Biochemist: Which surface of the target, a DUF6894 domain-containing protein from Methylobacterium, does this nanobody cover? Numbering runs sequentially along each chain.

Target: MRSRRLSIGAVMPRYFFHVFDSDACHDHEGKELPNWQAAQVVAILHMGTILQNNAAEISVGDDWHMDVMNETGILLFRLDFSIVRSAILDQISNKYIYLDSNNKDL

Starting nanobody: EVQLVESGGGLVQPGGSLRLSCAASGRTLSDYDMAWFRQAPGQEREFVAGIKAFFSYPLYADSVRGRFTNSRDNSKNTLYLQMNSLRAEDTAVYYCAAAEDDLYELIMSASYFDYWGQGTLVTVSS

The predicted pose of the binder on its target:
């Protein structure tokens, strides 16, 4: 769905999509969308694009979020992304590193 | 209708840099998904870098990530590709492409794009 300008005399709300990973990426332009439900769809699609394009560089333990705000600066909702490292992953990684350095058998 | 003209190609040594420009006329680029594709002889056109119209978010092929920077200057109606740390395998004709934005398209496929420039040759050799 593409962004569309309404007819003369109508004002569509504007929404801002701020990304916060290791750096803050503030959305200074925003997008005119018909309602907050459309902004939610846009936020989800944008998150998907970021994830797909950066999948090879995202690491276990990374987290970041996207804040969706209206034009008065009120936070409407947040999308969180995280990859949570489990204790078993740490044990498996340490075991393979130790075995690989001292023992070449399976 | 959008017309795109690439420039900035040339011969450069490995490790060198070039900056490509894509000047647009006919329409303002701010509502367009834009991308750079490249094609080496005997190969299919391949995605290099893109910018989604929404958010002006840059996208990169894995082979160029960290070396190339895609950016857009709306006041000059121009898309730029800064290419650093060039390698022999970067040798290709580079094309600029545009399509009206579509929220559901990921802009990595050449078939998505309606408007194409004529290309600019980049040669990386010692």
């Amino acid at each position: 769905m593409r962004s569309r300008r309404l007819s003369i005399g109508a004002v569509m709300p504007r929404y801002f999509f701020h990304v916060f990973d290791s750096d803050a990426c503030h959305d200074h332009e925003g997008k005119e969308l018909p309602n907050w439900q459309a902004a939610q769809v846009v936020a989800i699609l944008h998150m998907g694009t970021i994830l797909q394009n950066n999948a090879a560089e995202i690491s276990v333990g990374d987290d970041w979020h996207m804040d969706v705000m209206n034009e008065t600066g009120i936070l409407l909702f947040r999308l969180d992304f995280s990859i949570v490292r489990s204790a078993i992953l740490d044990q498996i990684s340490n075991k393979y590193i130790y075995l690989d350095s001292n023992n070449k058998d399976l | 209708e959008v017309q795109l003209v690439e420039s900035g190609g040339g011969l450069v040594q490995p490790g060198g840099s070039l900056r490509l420009s894509c000047a647009a006329s006919g329409r303002t680029l701010s509502d367009y998904d834009m991308a750079w594709f490249r094609q080496a002889p005997g190969q299919e056109r391949e995605f290099v870098a893109g910018i989604k119209a929404f958010f002006s978010y840059p996208l990169y092929a894995d082979s160029v990530r960290g070396r190339f920077t895609n950016s857009r200057d709306n006041s000059k109606n121009t898309l730029y590709l800064q290419m650093n740390s060039l390698r022999a395998e970067d040798t290709a004709v580079y094309y600029c492409a545009a399509a009206e934005d579509d929220l559901y398209e990921l802009i990595m496929s050449a078939s998505y794009f309606d408007y194409w420039g004529q290309g600019t040759l980049v040669t990386v050799s010692s």

Structural biologist: Mainly a helical face, from target V42 to E57, plus the loop residue K31. The binder meets it with CDR2, CDR3 and nearby framework. Every structure and every effect of a substitution here is computed, not measured.

Biochemist: The first trial is D101Q, in CDR3, where binder D101 has no lasting target contact. How is it predicted to fare against the starting design?

Structural biologist: It fares better and becomes the incumbent. Q101 only grazes target K31, but binder D31 gains a salt bridge to that lysine, and binder F55 gains packing against target V19 and M66. The benefit may be indirect.

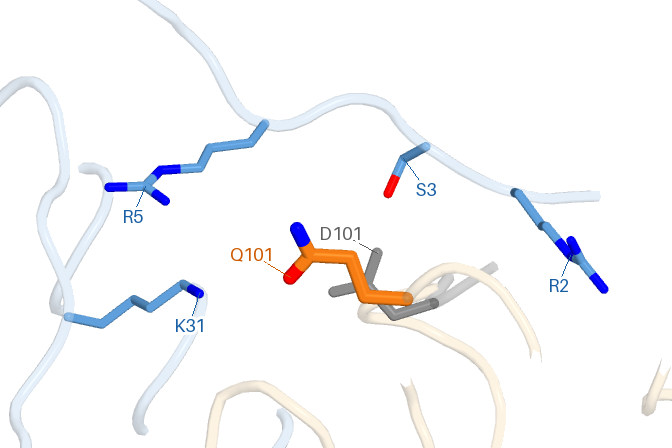
D101Q near target K31, with the old side chain gray, the new one orange and target residues blue. The close-ups each come from a single predicted structure, whose polar contacts are dashed; some don't hold up in repeat predictions, and the text doesn't count them.

Biochemist: Binder L59, in CDR2, rests on target T49 and N53, while Y112, in CDR3, has no steady contact. Would predicted binding be better or worse after L59T+Y112G?

Structural biologist: Far worse. No reliable pose emerges. Threonine may be too short to replace leucine's packing, or glycine may loosen CDR3; this pair cannot separate the two.

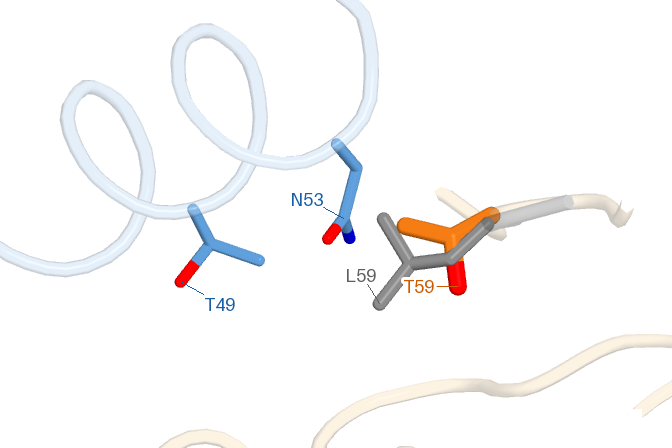
L59T beside target T49 and N53.

Biochemist: In K52R+M108F, binder K52 in CDR2 starts out brushing target T49, and M108 in CDR3 lies against target N53. True or false: the variant is expected to outperform the incumbent.

Structural biologist: True, and both substitutions carry forward. R52 hydrogen-bonds to target T49, and F108 covers target Q52 and N53. Binder Y57 and Q101 gain hydrogen bonds to target N54 and K31, respectively. The binder loses D31's salt bridge, F55's contact with target M66 and a hydrogen bond from R65 to target N53. Arginine's reach and the broad ring could each help.

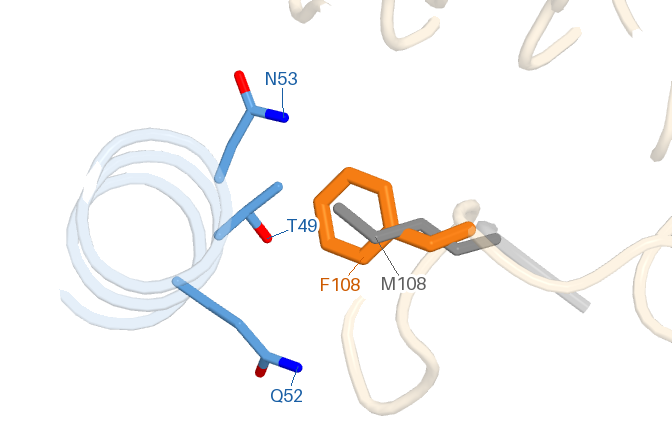
M108F with target T49, Q52 and N53.

Biochemist: Binder F55, in CDR2, nestles among target F17, V19, H46 and I50, and F108 covers target Q52 and N53. How does F55R+F108W compare with the incumbent?

Structural biologist: It is predicted to fare far worse. The binder has no convincing placement. Burying a charge in a largely hydrophobic pocket is probably costly, though tryptophan might also crowd position 108.

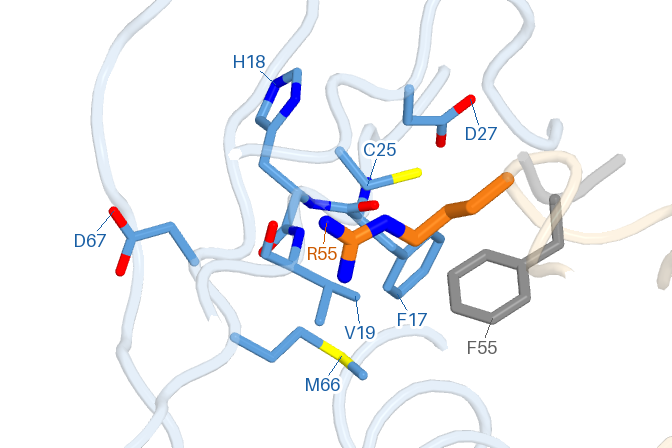
F55R laid onto the earlier pose, near target F17, V19 and M66.

Biochemist: Binder Y57, in CDR2, touches target V19, C25 and I50 and hydrogen-bonds to D21 and N54. With L59 on target T49 and N53, is binding expected to be better or worse after Y57L+L59V?

Structural biologist: Much worse. The pose becomes uncertain. Both side chains shrink and tyrosine's hydroxyl disappears, so lost packing and hydrogen bonding are plausible causes.

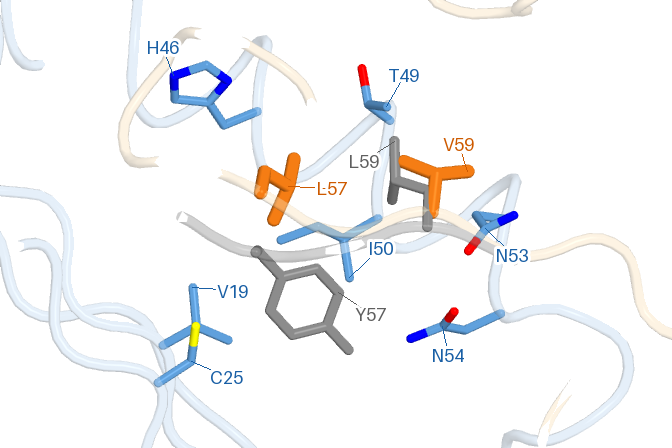
Y57L+L59V overlaid on the earlier pose, with target V19, T49, I50, N53 and N54.

Biochemist: F108I replaces the ring lying on target Q52 and N53. True or false: it would beat the incumbent in predicted binding.

Structural biologist: False, it would fall far short. No dependable pose remains. Methionine and phenylalanine both reach the helix from here, so isoleucine, which branches near the backbone, may have the wrong reach or shape.

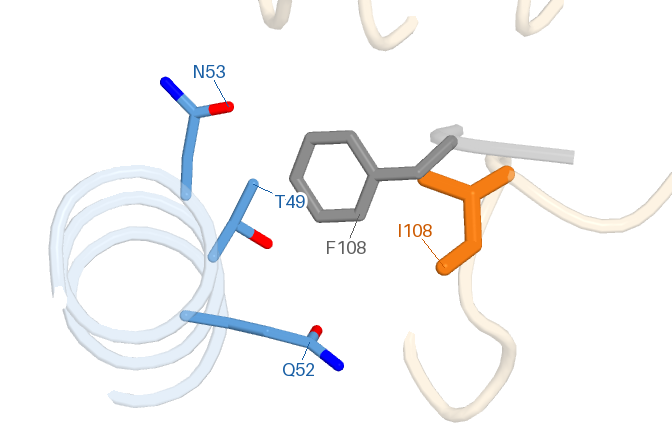
F108I beside target T49, Q52 and N53.

Biochemist: Binder L103, in CDR3, leans on target V42 and L45. How does L103A fare in the predictions?

Structural biologist: Far worse than the incumbent. Its contacts cannot be assigned with confidence, but alanine's methyl group probably cannot cover that hydrophobic patch.

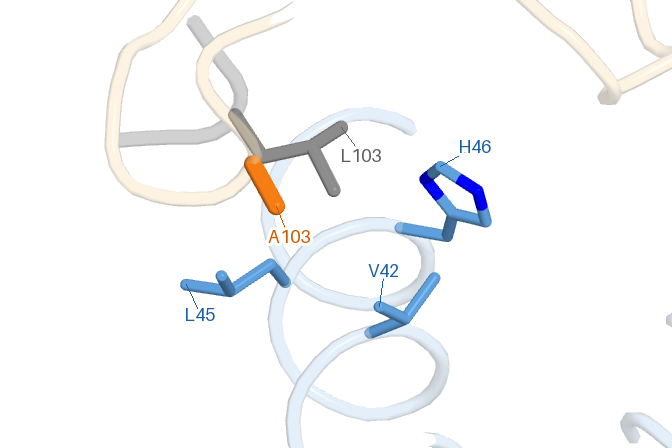
L103A with target V42, L45 and H46.

Biochemist: F55Y adds a hydroxyl to the ring among target F17, V19, H46 and I50. Is modelled binding better or worse?

Structural biologist: Worse, by a wide margin. There is no trustworthy pose. The hydroxyl may have to shed water without finding a hydrogen-bond partner, or it may simply not fit at the ring's tip.

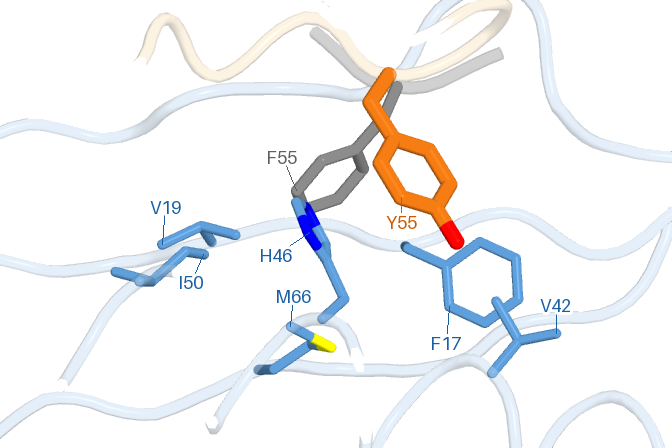
F55Y among target F17, V19, H46 and I50.

Biochemist: Y57H+L103I changes the tyrosine spanning target V19, D21, C25, I50 and N54, and the leucine on target V42 and L45. True or false: it is predicted to outperform the incumbent.

Structural biologist: False, it underperforms badly. The binder finds no clear position. Histidine may not span tyrosine's contacts, and isoleucine's branching may disturb packing; either could be responsible.

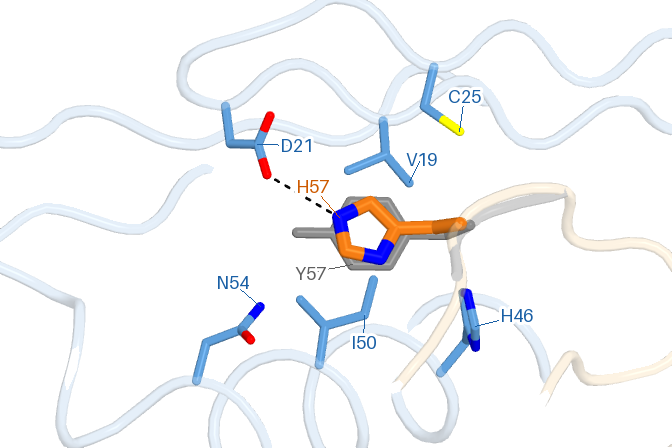
Y57H with target V19, D21, C25, I50 and N54.

Biochemist: Binder S56, in CDR2, skims the target loop from C25 to H28, and Y104, in CDR3, rests on target L45. How is S56K+Y104R expected to fare?

Structural biologist: Far worse than the incumbent. No credible complex is predicted. Lysine may crowd the loop, while arginine may be a poor replacement for a ring against leucine.

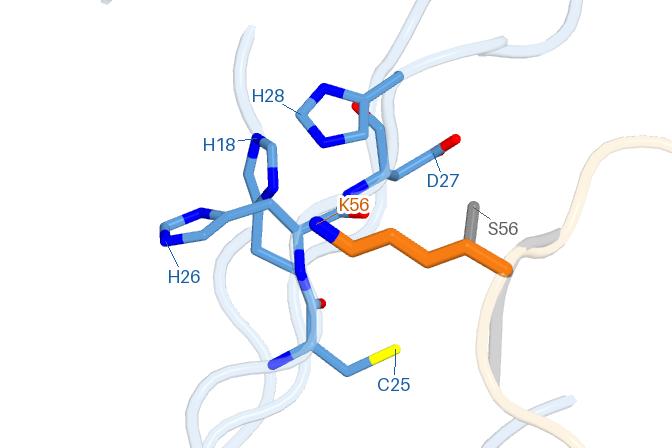
S56K laid onto the earlier pose, beside target C25, H26, D27 and H28.

Biochemist: Would computed binding be better or worse after F55I, at the position contacting target F17, V19, H46 and I50?

Structural biologist: Far worse. I55 still meets target F17 and H46 but misses V19 and I50. Binder Y57 and Q101 lose their hydrogen bonds to target N54 and K31, and binder L106 loses its packing against target Q52. Hydrophobicity alone seems insufficient without enough bulk to fill the pocket.

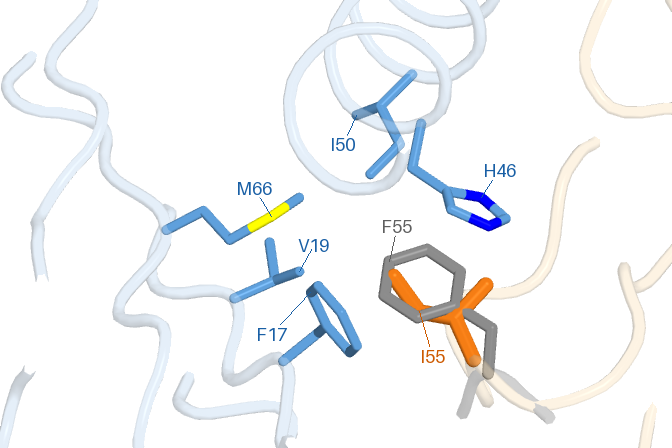
F55I among target F17, V19, H46 and I50.

Biochemist: L29I+F55W pairs a CDR1 position lacking steady target contact with that same pocket phenylalanine. True or false: predicted binding surpasses the incumbent's.

Structural biologist: True, and both substitutions are kept. W55 lies against target F17, D27, H46 and I50 and hydrogen-bonds to the F17 backbone. Binder S56 now meets target D27 and hydrogen-bonds to the backbone of H28 and E29. Binder I29 still has no steady contact. The indole, offering a broad surface and an NH donor, is the likelier contributor, but its effect is not isolated.

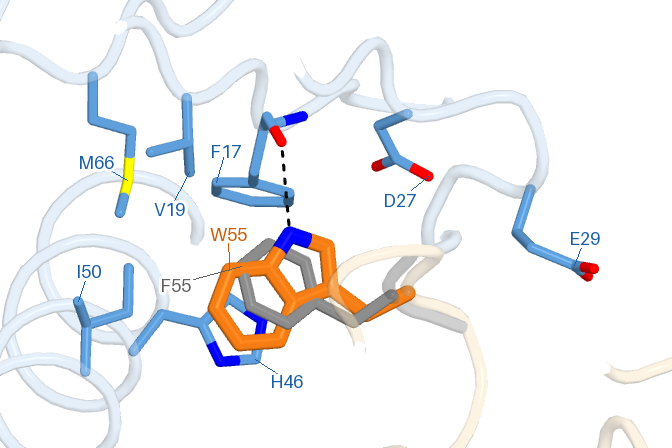
F55W with target F17, D27, H46 and I50.

Biochemist: Binder L106, in CDR3, sits against target T49 and Q52. How does L106N compare with the incumbent?

Structural biologist: It is predicted to fare better and takes over. N106 only brushes target Q52, while binder L103 adds contact with target H46, and binder F108 with target T49. Giving up the leucine may let its neighbors settle closer to the helix.

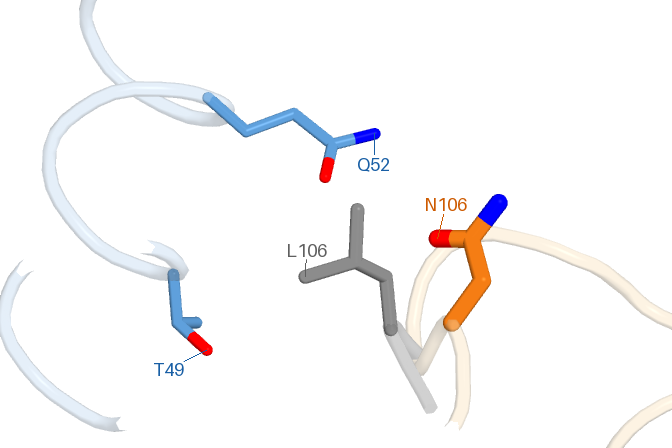
L106N beside target T49 and Q52.

Biochemist: Binder Y57 now touches target V19, C25 and I50 and hydrogen-bonds to N54; binder I107, in CDR3, grazes target T49. Is predicted binding better or worse after Y57S+I107P?

Structural biologist: Much worse. The placement is unreliable. Serine removes the ring's packing surface and proline restricts the backbone, so the cause could lie in either loop.

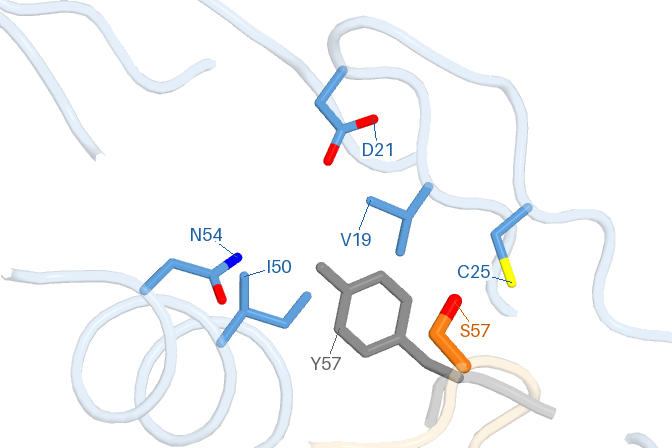
Y57S overlaid on the earlier pose, with target V19, C25, I50 and N54.

Biochemist: F108I comes up again, with the ring now covering target T49, Q52 and N53. True or false: it is expected to outperform this incumbent.

Structural biologist: False, it falls far behind. Again no clear pose emerges. The same result in two backgrounds strengthens the inference that isoleucine's shape suits this site poorly.

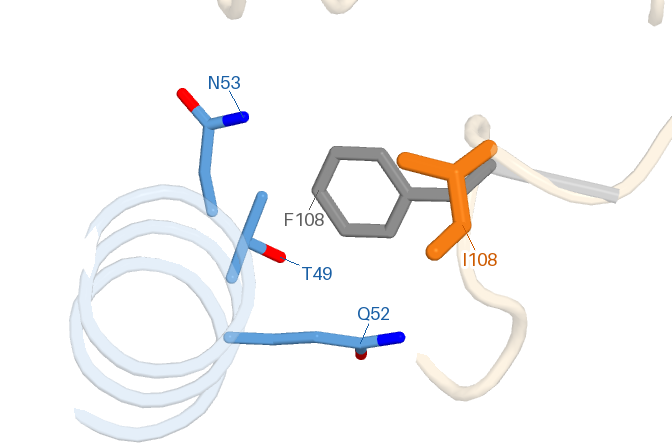
F108I laid onto the earlier pose, beside target T49, Q52 and N53.

Biochemist: Binder W55 contacts target F17, D27, H46 and I50, and binder L103 contacts target V42, L45 and H46. How does W55F+L103Y fare in the predictions?

Structural biologist: Far worse than the incumbent. F55 touches target F17, V42 and H46 without the backbone hydrogen bond, and Y103 touches target K31, V42 and L45. Binder S56 loses its hold on target D27. Removing the indole may release that loop, though the bulkier tyrosine could also shift the binder.

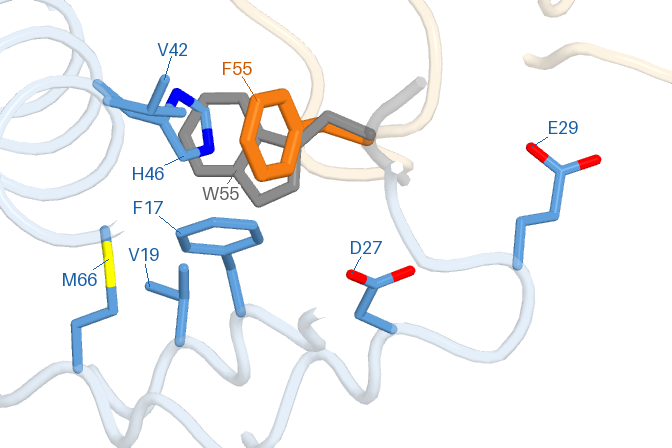
W55F with target F17, D27, V42 and H46.

Biochemist: Would modelled binding be better or worse after L59T alone, replacing the leucine on target T49 and N53?

Structural biologist: Far worse. No reliable pose survives, so this substitution is damaging even without Y112G. A shorter, more polar side chain probably cannot reproduce leucine's fit against the helix.

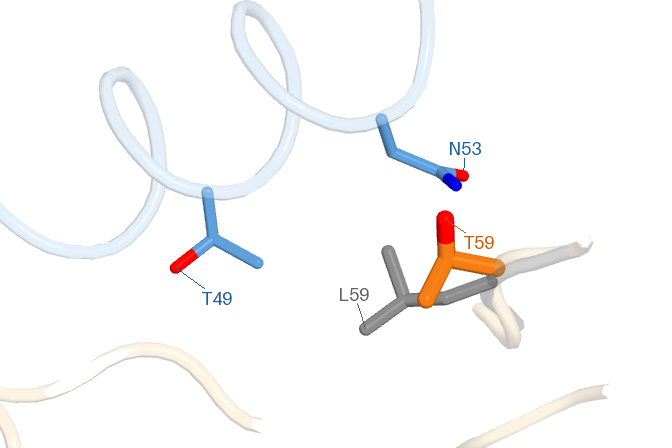
L59T overlaid on the earlier pose, beside target T49 and N53.

Biochemist: Which design is best overall?

Structural biologist: The one carrying L29I+K52R+F55W+D101Q+L106N+M108F. It is predicted to bind far better than the start, with a confidently modelled interface.

Final nanobody: EVQLVESGGGLVQPGGSLRLSCAASGRTISDYDMAWFRQAPGQEREFVAGIRAFWSYPLYADSVRGRFTNSRDNSKNTLYLQMNSLRAEDTAVYYCAAAEQDLYENIFSASYFDYWGQGTLVTVSS

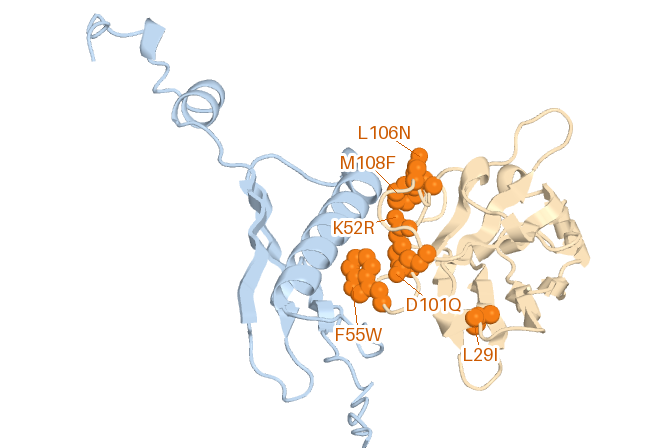
The final complex, with the target pale blue, the binder pale orange and side chains that differ from the start as orange spheres.

Biochemist: What does this target want from a binder?

Structural biologist: The predictions favor closely fitted aromatic and aliphatic side chains edged by hydrogen bonds. In CDR2, that means tryptophan at 55 against target F17, D27, H46 and I50, tyrosine at 57 reaching target V19 and N54, and leucine at 59 on target T49 and N53. In CDR3, they favor leucine at 103 on target V42, L45 and H46, phenylalanine at 108 across target T49, Q52 and N53, and asparagine over leucine at 106.

Around that core, binder R52 hydrogen-bonds to target T49, binder S56 to the target's D27 loop, and binder Q101 to target K31. The framework joins in, with R65 and R72 forming salt bridges to target E57 and E29, respectively.

The predictions disfavor tyrosine or isoleucine at binder position 55, threonine at 59, alanine at 103 and isoleucine at 108. Positive charges at 55, 56 or 104, smaller residues at 57 and proline at 107 also look risky, though they appear only in paired substitutions.